Biochemist: The binder covers a surface of short helices, strands and loops, with both aromatic and charged side chains, on a D-Ala-D-Ala carboxypeptidase family metallohydrolase from Massilibacteroides.

The target, possibly one domain of the protein, is MKTKTEFSTNYSVRLSAHFRLEEFTYSRVAIEYGIINSPPPEAIEALRCLCVRLLEPIRTHCGDCPIHILSGYRCPALNKRVGGVATSQHLKGEAADLYMVDLQPLVQLLRSPDAPEFDQAIYYRHRGFIHLSFTSSGSNRRQLIYV

The starting design, a minibinder, is MDEEEILRLFSEARHLFFFMAVEGKIDKEDGNAADKLYEGFMKAYDNGEDIEPYIEKFRKLFKKVSKKNPKSFKKEKQFDKLDRYF

The predicted pose of the binder on its target:
Amino acid sequence: MKTKTEFSTNYSVRLSAHFRLEEFTYSRVAIEYGIINSPPPEAIEALRCLCVRLLEPIRTHCGDCPIHILSGYRCPALNKRVGGVATSQHLKGEAADLYMVDLQPLVQLLRSPDAPEFDQAIYYRHRGFIHLSFTSSGSNRRQLIYV
Amino acid sequence: MDEEEILRLFSEARHLFFFMAVEGKIDKEDGNAADKLYEGFMKAYDNGEDIEPYIEKFRKLFKKVSKKNPKSFKKEKQFDKLDRYF
């Protein structure tokens, strides 16, 4: 049996109070095509910033409703397989596509001056999810796009 | 089966149920139940509490849901691995 420290480090790495690293690296496409979707250290840190600076405040503002991650970090092979653009913030761990049972409180927050700092938010109204990004290495645009 | 593998299998199964529920391939209630069991499991794990009750409850849920939706699960690459352990 592996040590407690080894288990915590390798699988249950916590990025923030409500988010673990594995939630951002899980991909059915990666599993299907045998792609190892392992983020480098800089992407892990970007994901931590995304969680601490954006996703946790959003979760609290939306009444502690669960946020489900549809797609987080994508390694280059995975990004190519899913048709992502070469400049995708998913490649850097700066973005997540998320689902919530009711997205309207989040959309209203993102439109308001009370929104945490964010770079881009793309609300895919008919697909029922939101792409959100945060960068610590540049200016966050607070750009909200409806699709 | 060691704790790391249990963590992986539980997480993979919970993610699979979640995505299939969102896709309408299983009942939303079953996806919610998987989510709730996973949260309880991780809380018990984090607190050093007995995790076995959560594993057993999830095993029962996995068998029920996969039996209810056999065609949906047969298309999933990870199903054979999960079915072997649950």

How do they meet?

Structural biologist: All structures and outcomes here come from prediction, and real binding may differ. The binder's first helix runs past the target's Tyr11, Glu22 and Tyr26 to the strands bearing His68, Leu70 and Tyr99, while its second reaches Arg14 and Arg20 in a target loop. Each mutant carries replacements in the binder and is compared with the incumbent, the best design so far.

Biochemist: How does Phe18→Tyr affect recognition of the target?

Structural biologist: Predicted recognition suffers. Phe18, in the first helix, rests against the target's His68, Leu70 and Tyr99. With tyrosine the binder cannot be placed reliably, so any trouble from the added hydroxyl is conjecture. The starting design remains the incumbent.

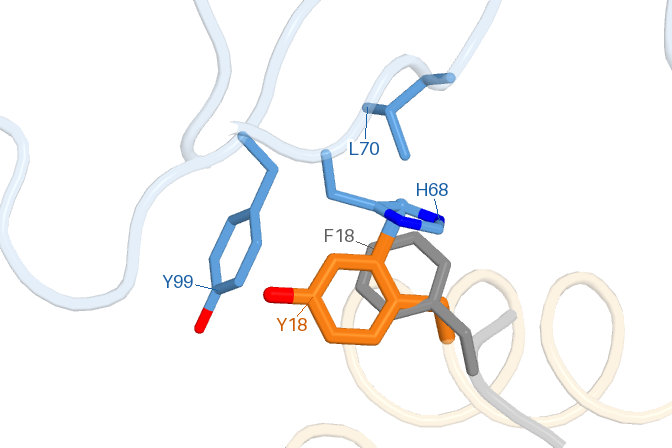
Phe18→Tyr beside target His68, Leu70 and Tyr99, with the old side chain gray, the new one orange and target residues blue. These views use one predicted model apiece and draw its polar contacts as dashes; a bond that most other predictions lack is treated as absent in the text.

Biochemist: What is the binding consequence of Asp2→Asn with Leu7→Lys?

Structural biologist: Decline, predicted to be large. Asp2, near the binder's amino terminus, has no stable partner, and Leu7 only grazes the target's Tyr11. The mutant has no dependable binding mode, and these sparse contacts don't explain why.

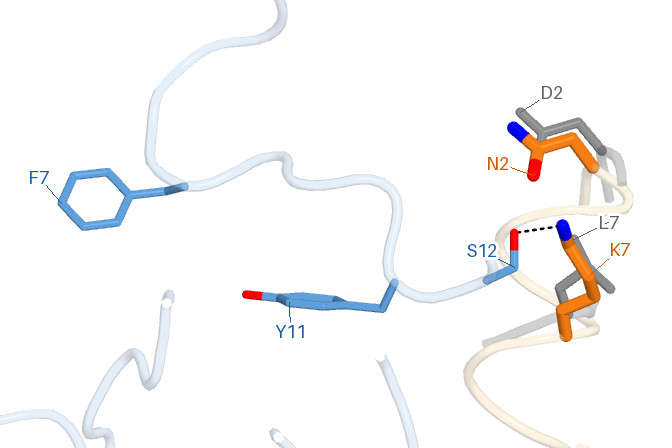
Asp2→Asn and Leu7→Lys, with target Phe7, Tyr11 and Ser12.

Biochemist: Does Glu76→Val reduce the binder's hold?

Structural biologist: Yes, the modelled hold is reduced. Glu76, in a binder loop, forms a salt bridge with the target's Arg28. Valine cannot pair with that charge, which may be why the mutant's placement becomes uncertain.

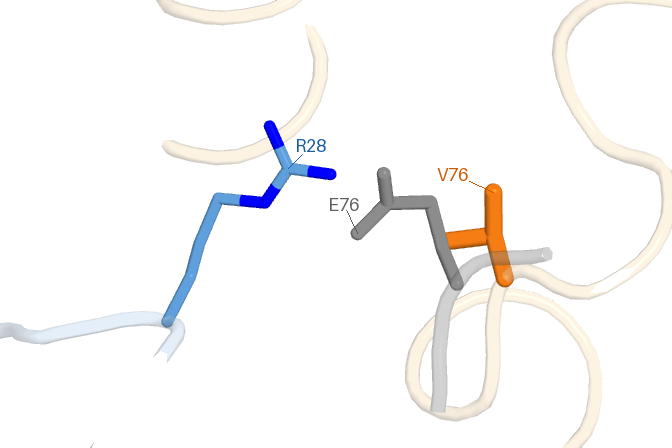
Glu76→Val near target Arg28.

Biochemist: What does His15→Tyr do to recognition?

Structural biologist: Predicted recognition suffers greatly. His15, in the first helix, hydrogen-bonds to the target's Glu22 and lies against its Glu23 and Tyr26. No convincing complex emerges with tyrosine, perhaps because the longer ring doesn't fit there.

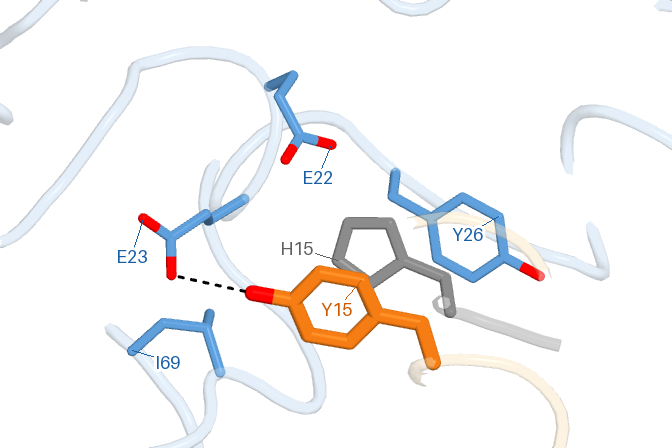
His15→Tyr among target Glu22, Glu23, Tyr26 and Ile69.

Biochemist: And the consequence of Asp2→Glu for binding?

Structural biologist: Essentially none is predicted. The longer acid keeps the charge and merely brushes the target's Met1, where aspartate has no lasting contact. The incumbent stays.

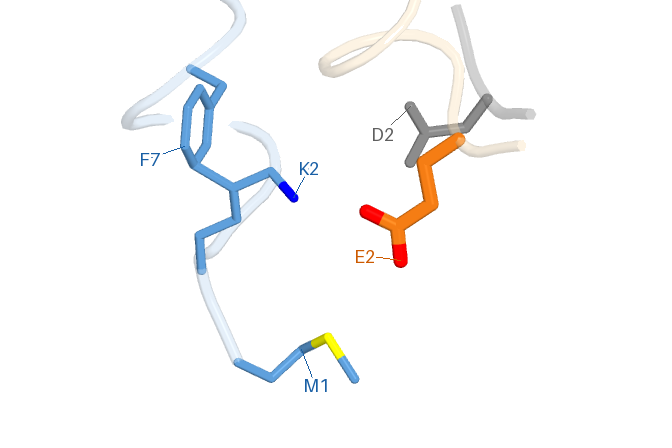
Asp2→Glu with target Met1, Lys2 and Phe7.

Biochemist: Does Val22→Phe loosen the hold?

Structural biologist: No, the predicted hold becomes much firmer. Val22, late in the first helix, makes no consistent contact, whereas phenylalanine reaches the target's Leu70 and Tyr99. The ring probably covers hydrophobic surface that valine is too short to bury. Binder Glu4 also gains a hydrogen bond to the backbone of target Tyr11. This mutant becomes the incumbent.

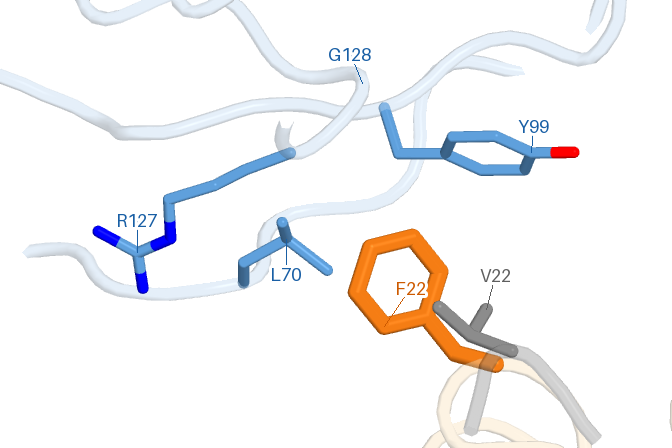
Val22→Phe beside target Leu70, Tyr99, Arg127 and Gly128.

Biochemist: How does recognition respond to Asn32→Asp?

Structural biologist: It looks essentially the same in the prediction. In this arrangement, neither amide nor acid at this second-helix position engages the target steadily. Asn32 stays.

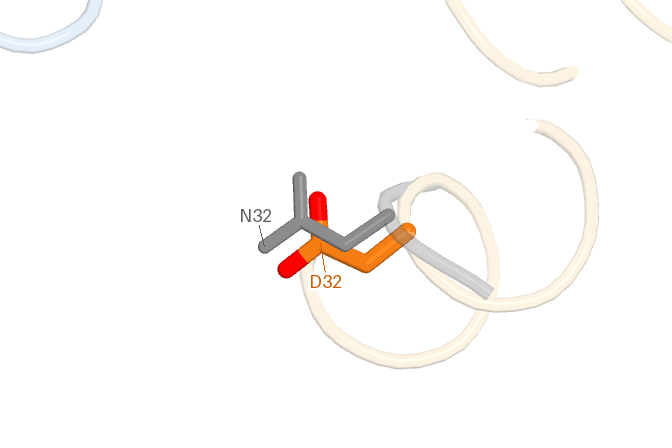
Asn32→Asp, with no target residue near enough to draw.

Biochemist: How does binding fare with Phe18→Trp and Phe19→Leu?

Structural biologist: Decline, by prediction. Tryptophan hydrogen-bonds to the target's His68 and still meets its Tyr99, but loses its Leu70. Leucine keeps Phe19's partners, target Tyr26, Arg28 and Leu70, though with a smaller side chain. The bond from binder Glu4 also disappears. Either replacement could be responsible, and neither is kept.

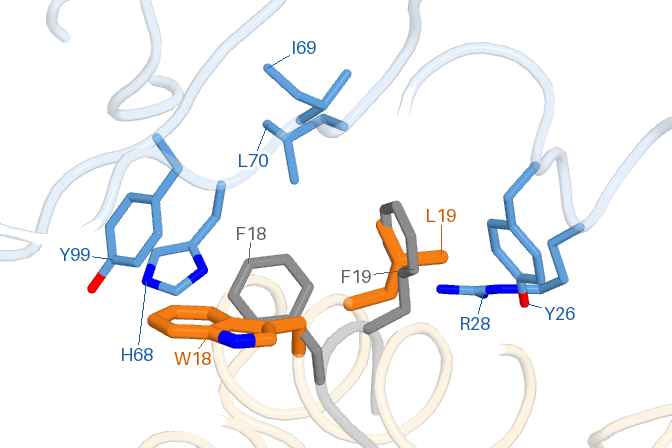
Phe18→Trp and Phe19→Leu with target Tyr26, Arg28, His68, Leu70 and Tyr99.

Biochemist: Does Lys43→Asp weaken the hold?

Structural biologist: No, it is expected to become firmer. Lys43, in the second helix, has no regular partner, but aspartate forms salt bridges with the target's Arg14 and Arg20. An acid plausibly suits this positive patch better than another base.

The binder also shifts. Its own Arg14 pairs with target Glu23, its Phe18 trades target Leu70 for Ile69, and its Glu4 and His15 lose their hydrogen bonds, so the gain may not be purely local. This is the new incumbent, carrying Phe22 and Asp43.

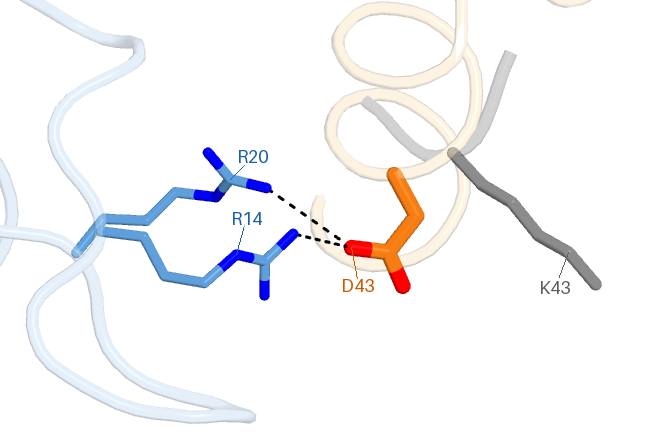
Lys43→Asp facing target Arg14 and Arg20.

Biochemist: What happens to recognition with Glu39→Arg?

Structural biologist: It suffers badly in the prediction. In the shifted arrangement, Glu39 on the second helix pairs with the target's Arg59. Arginine instead finds target Glu23 and the backbone of target His18, while binder Phe18 and Phe22 lose backbone hydrogen bonds to target Tyr99. The reversed charge seems to pull the interface out of register despite its new partners.

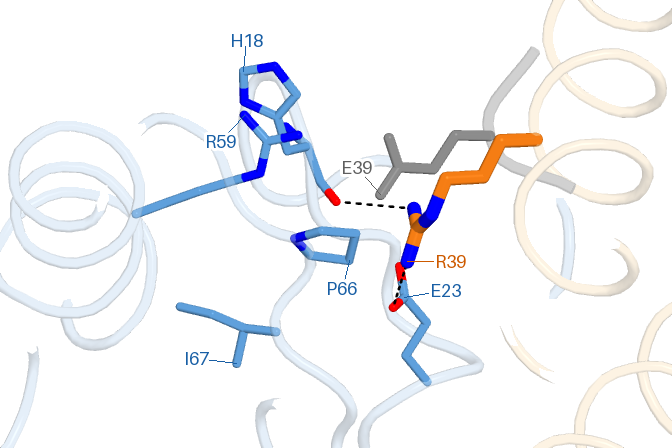
Glu39→Arg with target His18, Glu23, Arg59, Pro66 and Ile67.

Biochemist: Your verdict on binding for Asn32→Met with Glu39→Gln?

Structural biologist: Decline, and a steep predicted one. Asn32 now hydrogen-bonds to the target's His68 and touches its Pro66 and Val101; methionine retains only Val101. Glutamine loses the bridge to target Arg59, and the backbone bonds to target Tyr99 go again. Both mutants lacking an acid at 39 fare poorly, suggesting that the charge matters, although methionine may share the blame here.

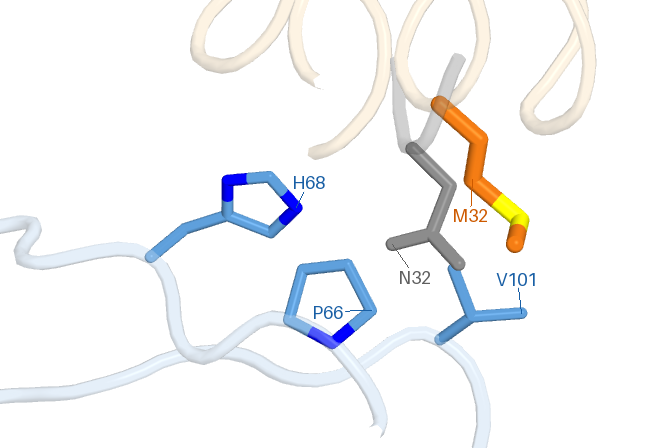
Asn32→Met beside target Pro66, His68 and Val101.

Biochemist: Do Phe18→Tyr and Met42→Leu together reduce the hold?

Structural biologist: No, the computed hold is about the same. Tyrosine gives up resting against the target's Tyr99 but adds a hydrogen bond to the backbone of its Ile69. Leucine, in the second helix, keeps methionine's contact with target Arg20 and loses target Tyr11. Tyr18 hurts the starting design, so its tolerance here may reflect the shifted binder or the accompanying leucine. The incumbent stays.

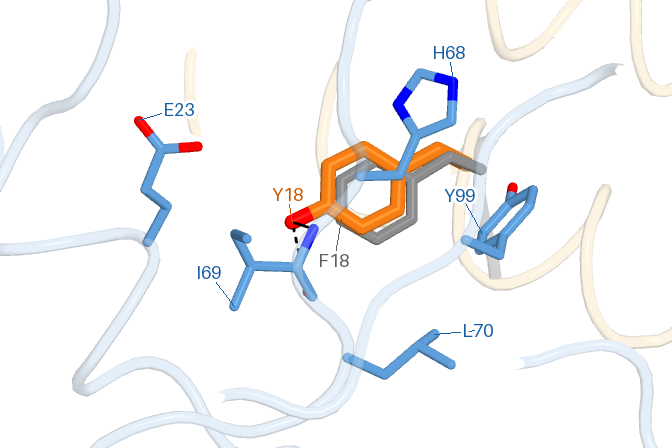
Phe18→Tyr with target Glu23, His68, Ile69, Leu70 and Tyr99.

Biochemist: How do Phe18→Lys and Asp35→His affect recognition?

Structural biologist: Predicted recognition improves. Lysine keeps the ring's contacts with target His68, Ile69 and Tyr99, presumably through its long hydrocarbon stem, and adds a hydrogen bond to the Ile69 backbone. Histidine, in the second helix, stays against target Pro66 and His68 but lacks aspartate's hydrogen bond to the latter. Binder His15 also regains its bond to target Glu22.

Neither replacement can be credited alone, especially as Tyr18 bonds to the same backbone without an overall gain. Both pass into the new incumbent.

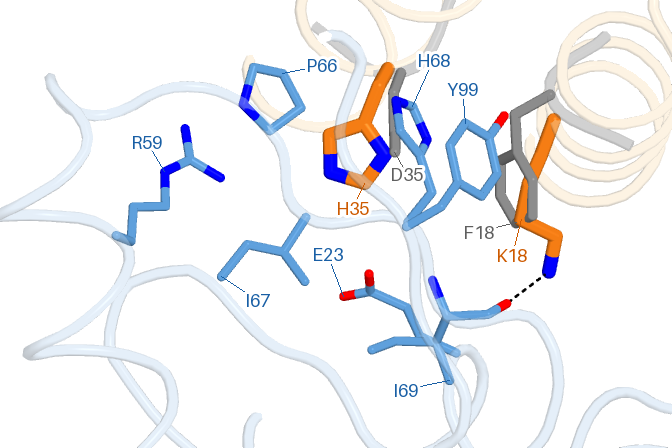
Phe18→Lys and Asp35→His with target Pro66, His68, Ile69 and Tyr99.

Biochemist: Briefly, what does Gly31→Ala do to binding?

Structural biologist: Nothing appreciable, by prediction. Glycine, in the second helix, just skims the target's His68, and alanine skims its Tyr99 too. The methyl group apparently fits but buries little, and it isn't adopted.

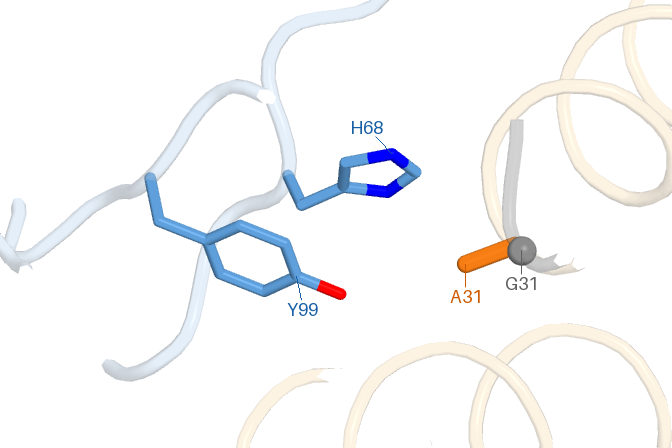
Gly31→Ala near target His68 and Tyr99.

Biochemist: Does Ala21→Tyr lessen the hold?

Structural biologist: Yes, the predicted hold is reduced. Ala21, in the first helix, hardly reaches the target's Tyr99, while tyrosine lies against both that residue and target Val101. But binder Lys28 loses target Tyr99, Phe22 loses target Arg127, and Ser11 loses its hydrogen bond to target Glu22. The ring may be displacing useful neighbours, so Ala21 stays.

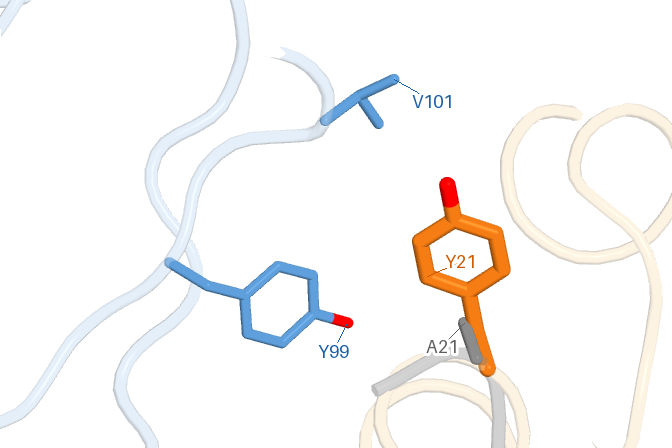
Ala21→Tyr beside target Tyr99 and Val101.

Biochemist: What is the effect on recognition of Lys36→Trp with Asp46→Glu?

Structural biologist: Modelled recognition is essentially unchanged. Both sit in the second helix: tryptophan meets the target's Pro66 as lysine does, and glutamate keeps the salt bridges to its Arg14 and Arg20. Binder Glu39 switches from target Arg59 to Arg20, hinting that its charge matters more than its particular partner. The incumbent stands.

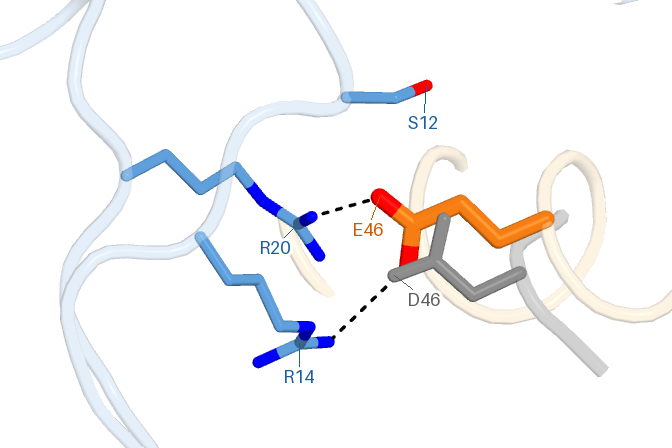
Asp46→Glu with target Ser12, Arg14 and Arg20.

Biochemist: The binding consequence of Leu7→Ala?

Structural biologist: None to speak of is expected. Shortening this first-helix side chain removes only a glancing contact with the target's Tyr11, so leucine seems to contribute little there. The incumbent is unchanged.

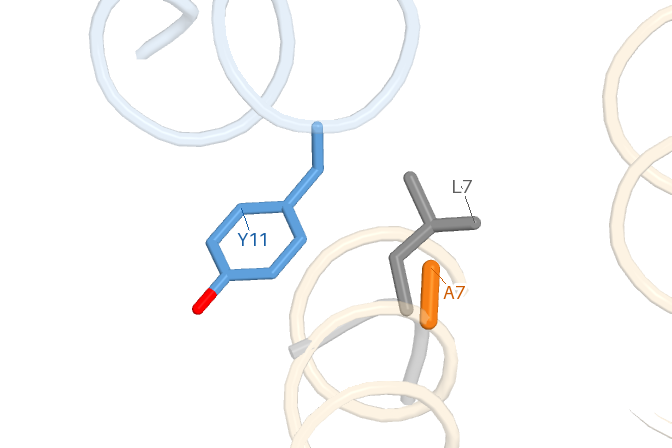
Leu7→Ala near target Tyr11.

Biochemist: Does Lys36→Trp alone reduce the hold?

Structural biologist: No, the predicted hold is practically unaffected. Tryptophan keeps target Pro66 and adds target Asp64, while binder Asn32 loses target Val101. The extra bulk brings no evident benefit, and Lys36 stays.

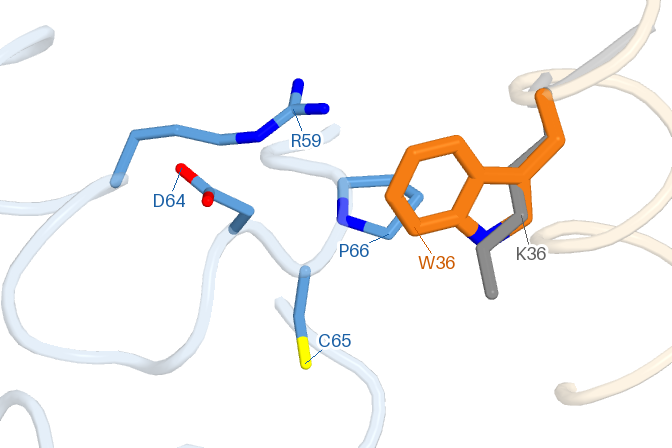
Lys36→Trp with target Arg59, Asp64, Cys65 and Pro66.

Biochemist: And how does Asp46→Glu alone affect recognition?

Structural biologist: It looks much the same in the prediction. Either acid bridges to the target's Arg14 and Arg20, whose flexible side chains can probably accommodate the extra length. Asp46 stays.

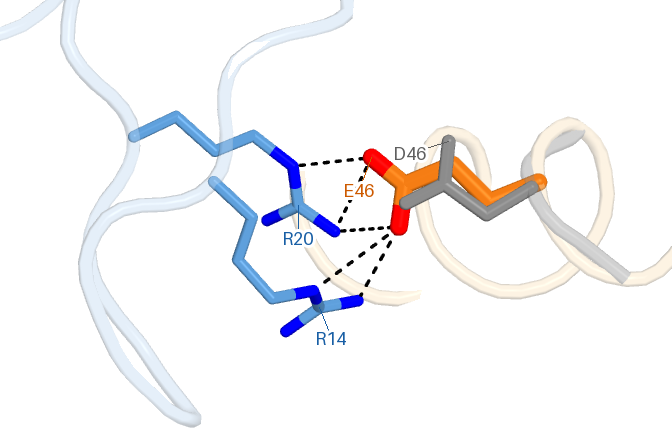
Asp46→Glu facing target Arg14 and Arg20.

Biochemist: Which design is best overall?

Structural biologist: The incumbent carrying Phe18→Lys, Val22→Phe, Asp35→His and Lys43→Asp. It is predicted to bind far better than the starting design, with a confidently modelled interface.

Its sequence is MDEEEILRLFSEARHLFKFMAFEGKIDKEDGNAAHKLYEGFMDAYDNGEDIEPYIEKFRKLFKKVSKKNPKSFKKEKQFDKLDRYF

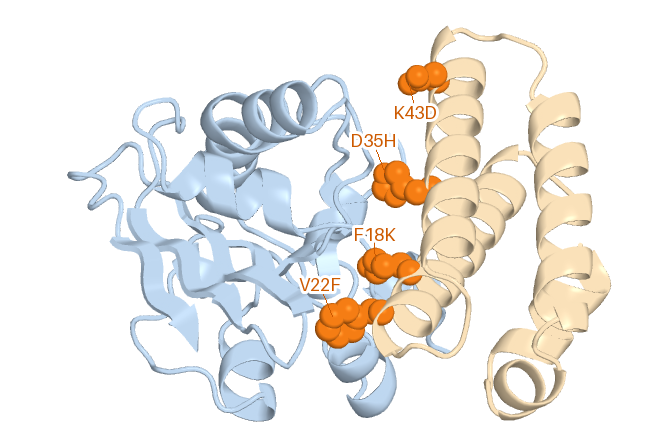
The whole final complex, with the target pale blue, the binder pale orange and side chains that differ from the start as orange spheres.

Biochemist: What does this target want from a binder?

Structural biologist: The predictions favor an aromatic ring at binder position 22, covering the target's Leu70, Tyr99, Arg127 and Phe129, alongside Phe19 against its Tyr26, Arg28 and Leu70. They also favor acids along the second helix: at 39 near target Arg59, and at 43 and 46 facing target Arg14 and Arg20, with either acid serving at 46.

Between these patches, the favored design bonds Ser11, His15 and Tyr38 to target Glu22, and Asn32 to target His68. Lys18 and His35 suit the surface around that histidine, though the evidence covers them only as a pair.

The predictions argue against tyrosine at 15 or 21, tryptophan at 18 combined with leucine at 19, and removing the negative charge at 39. In the starting design they also disfavor Tyr18, Val76, and Asn2 combined with Lys7. Extra bulk at 31 or 36 offers little, and new contacts seem to help only when the surrounding interface can accommodate them.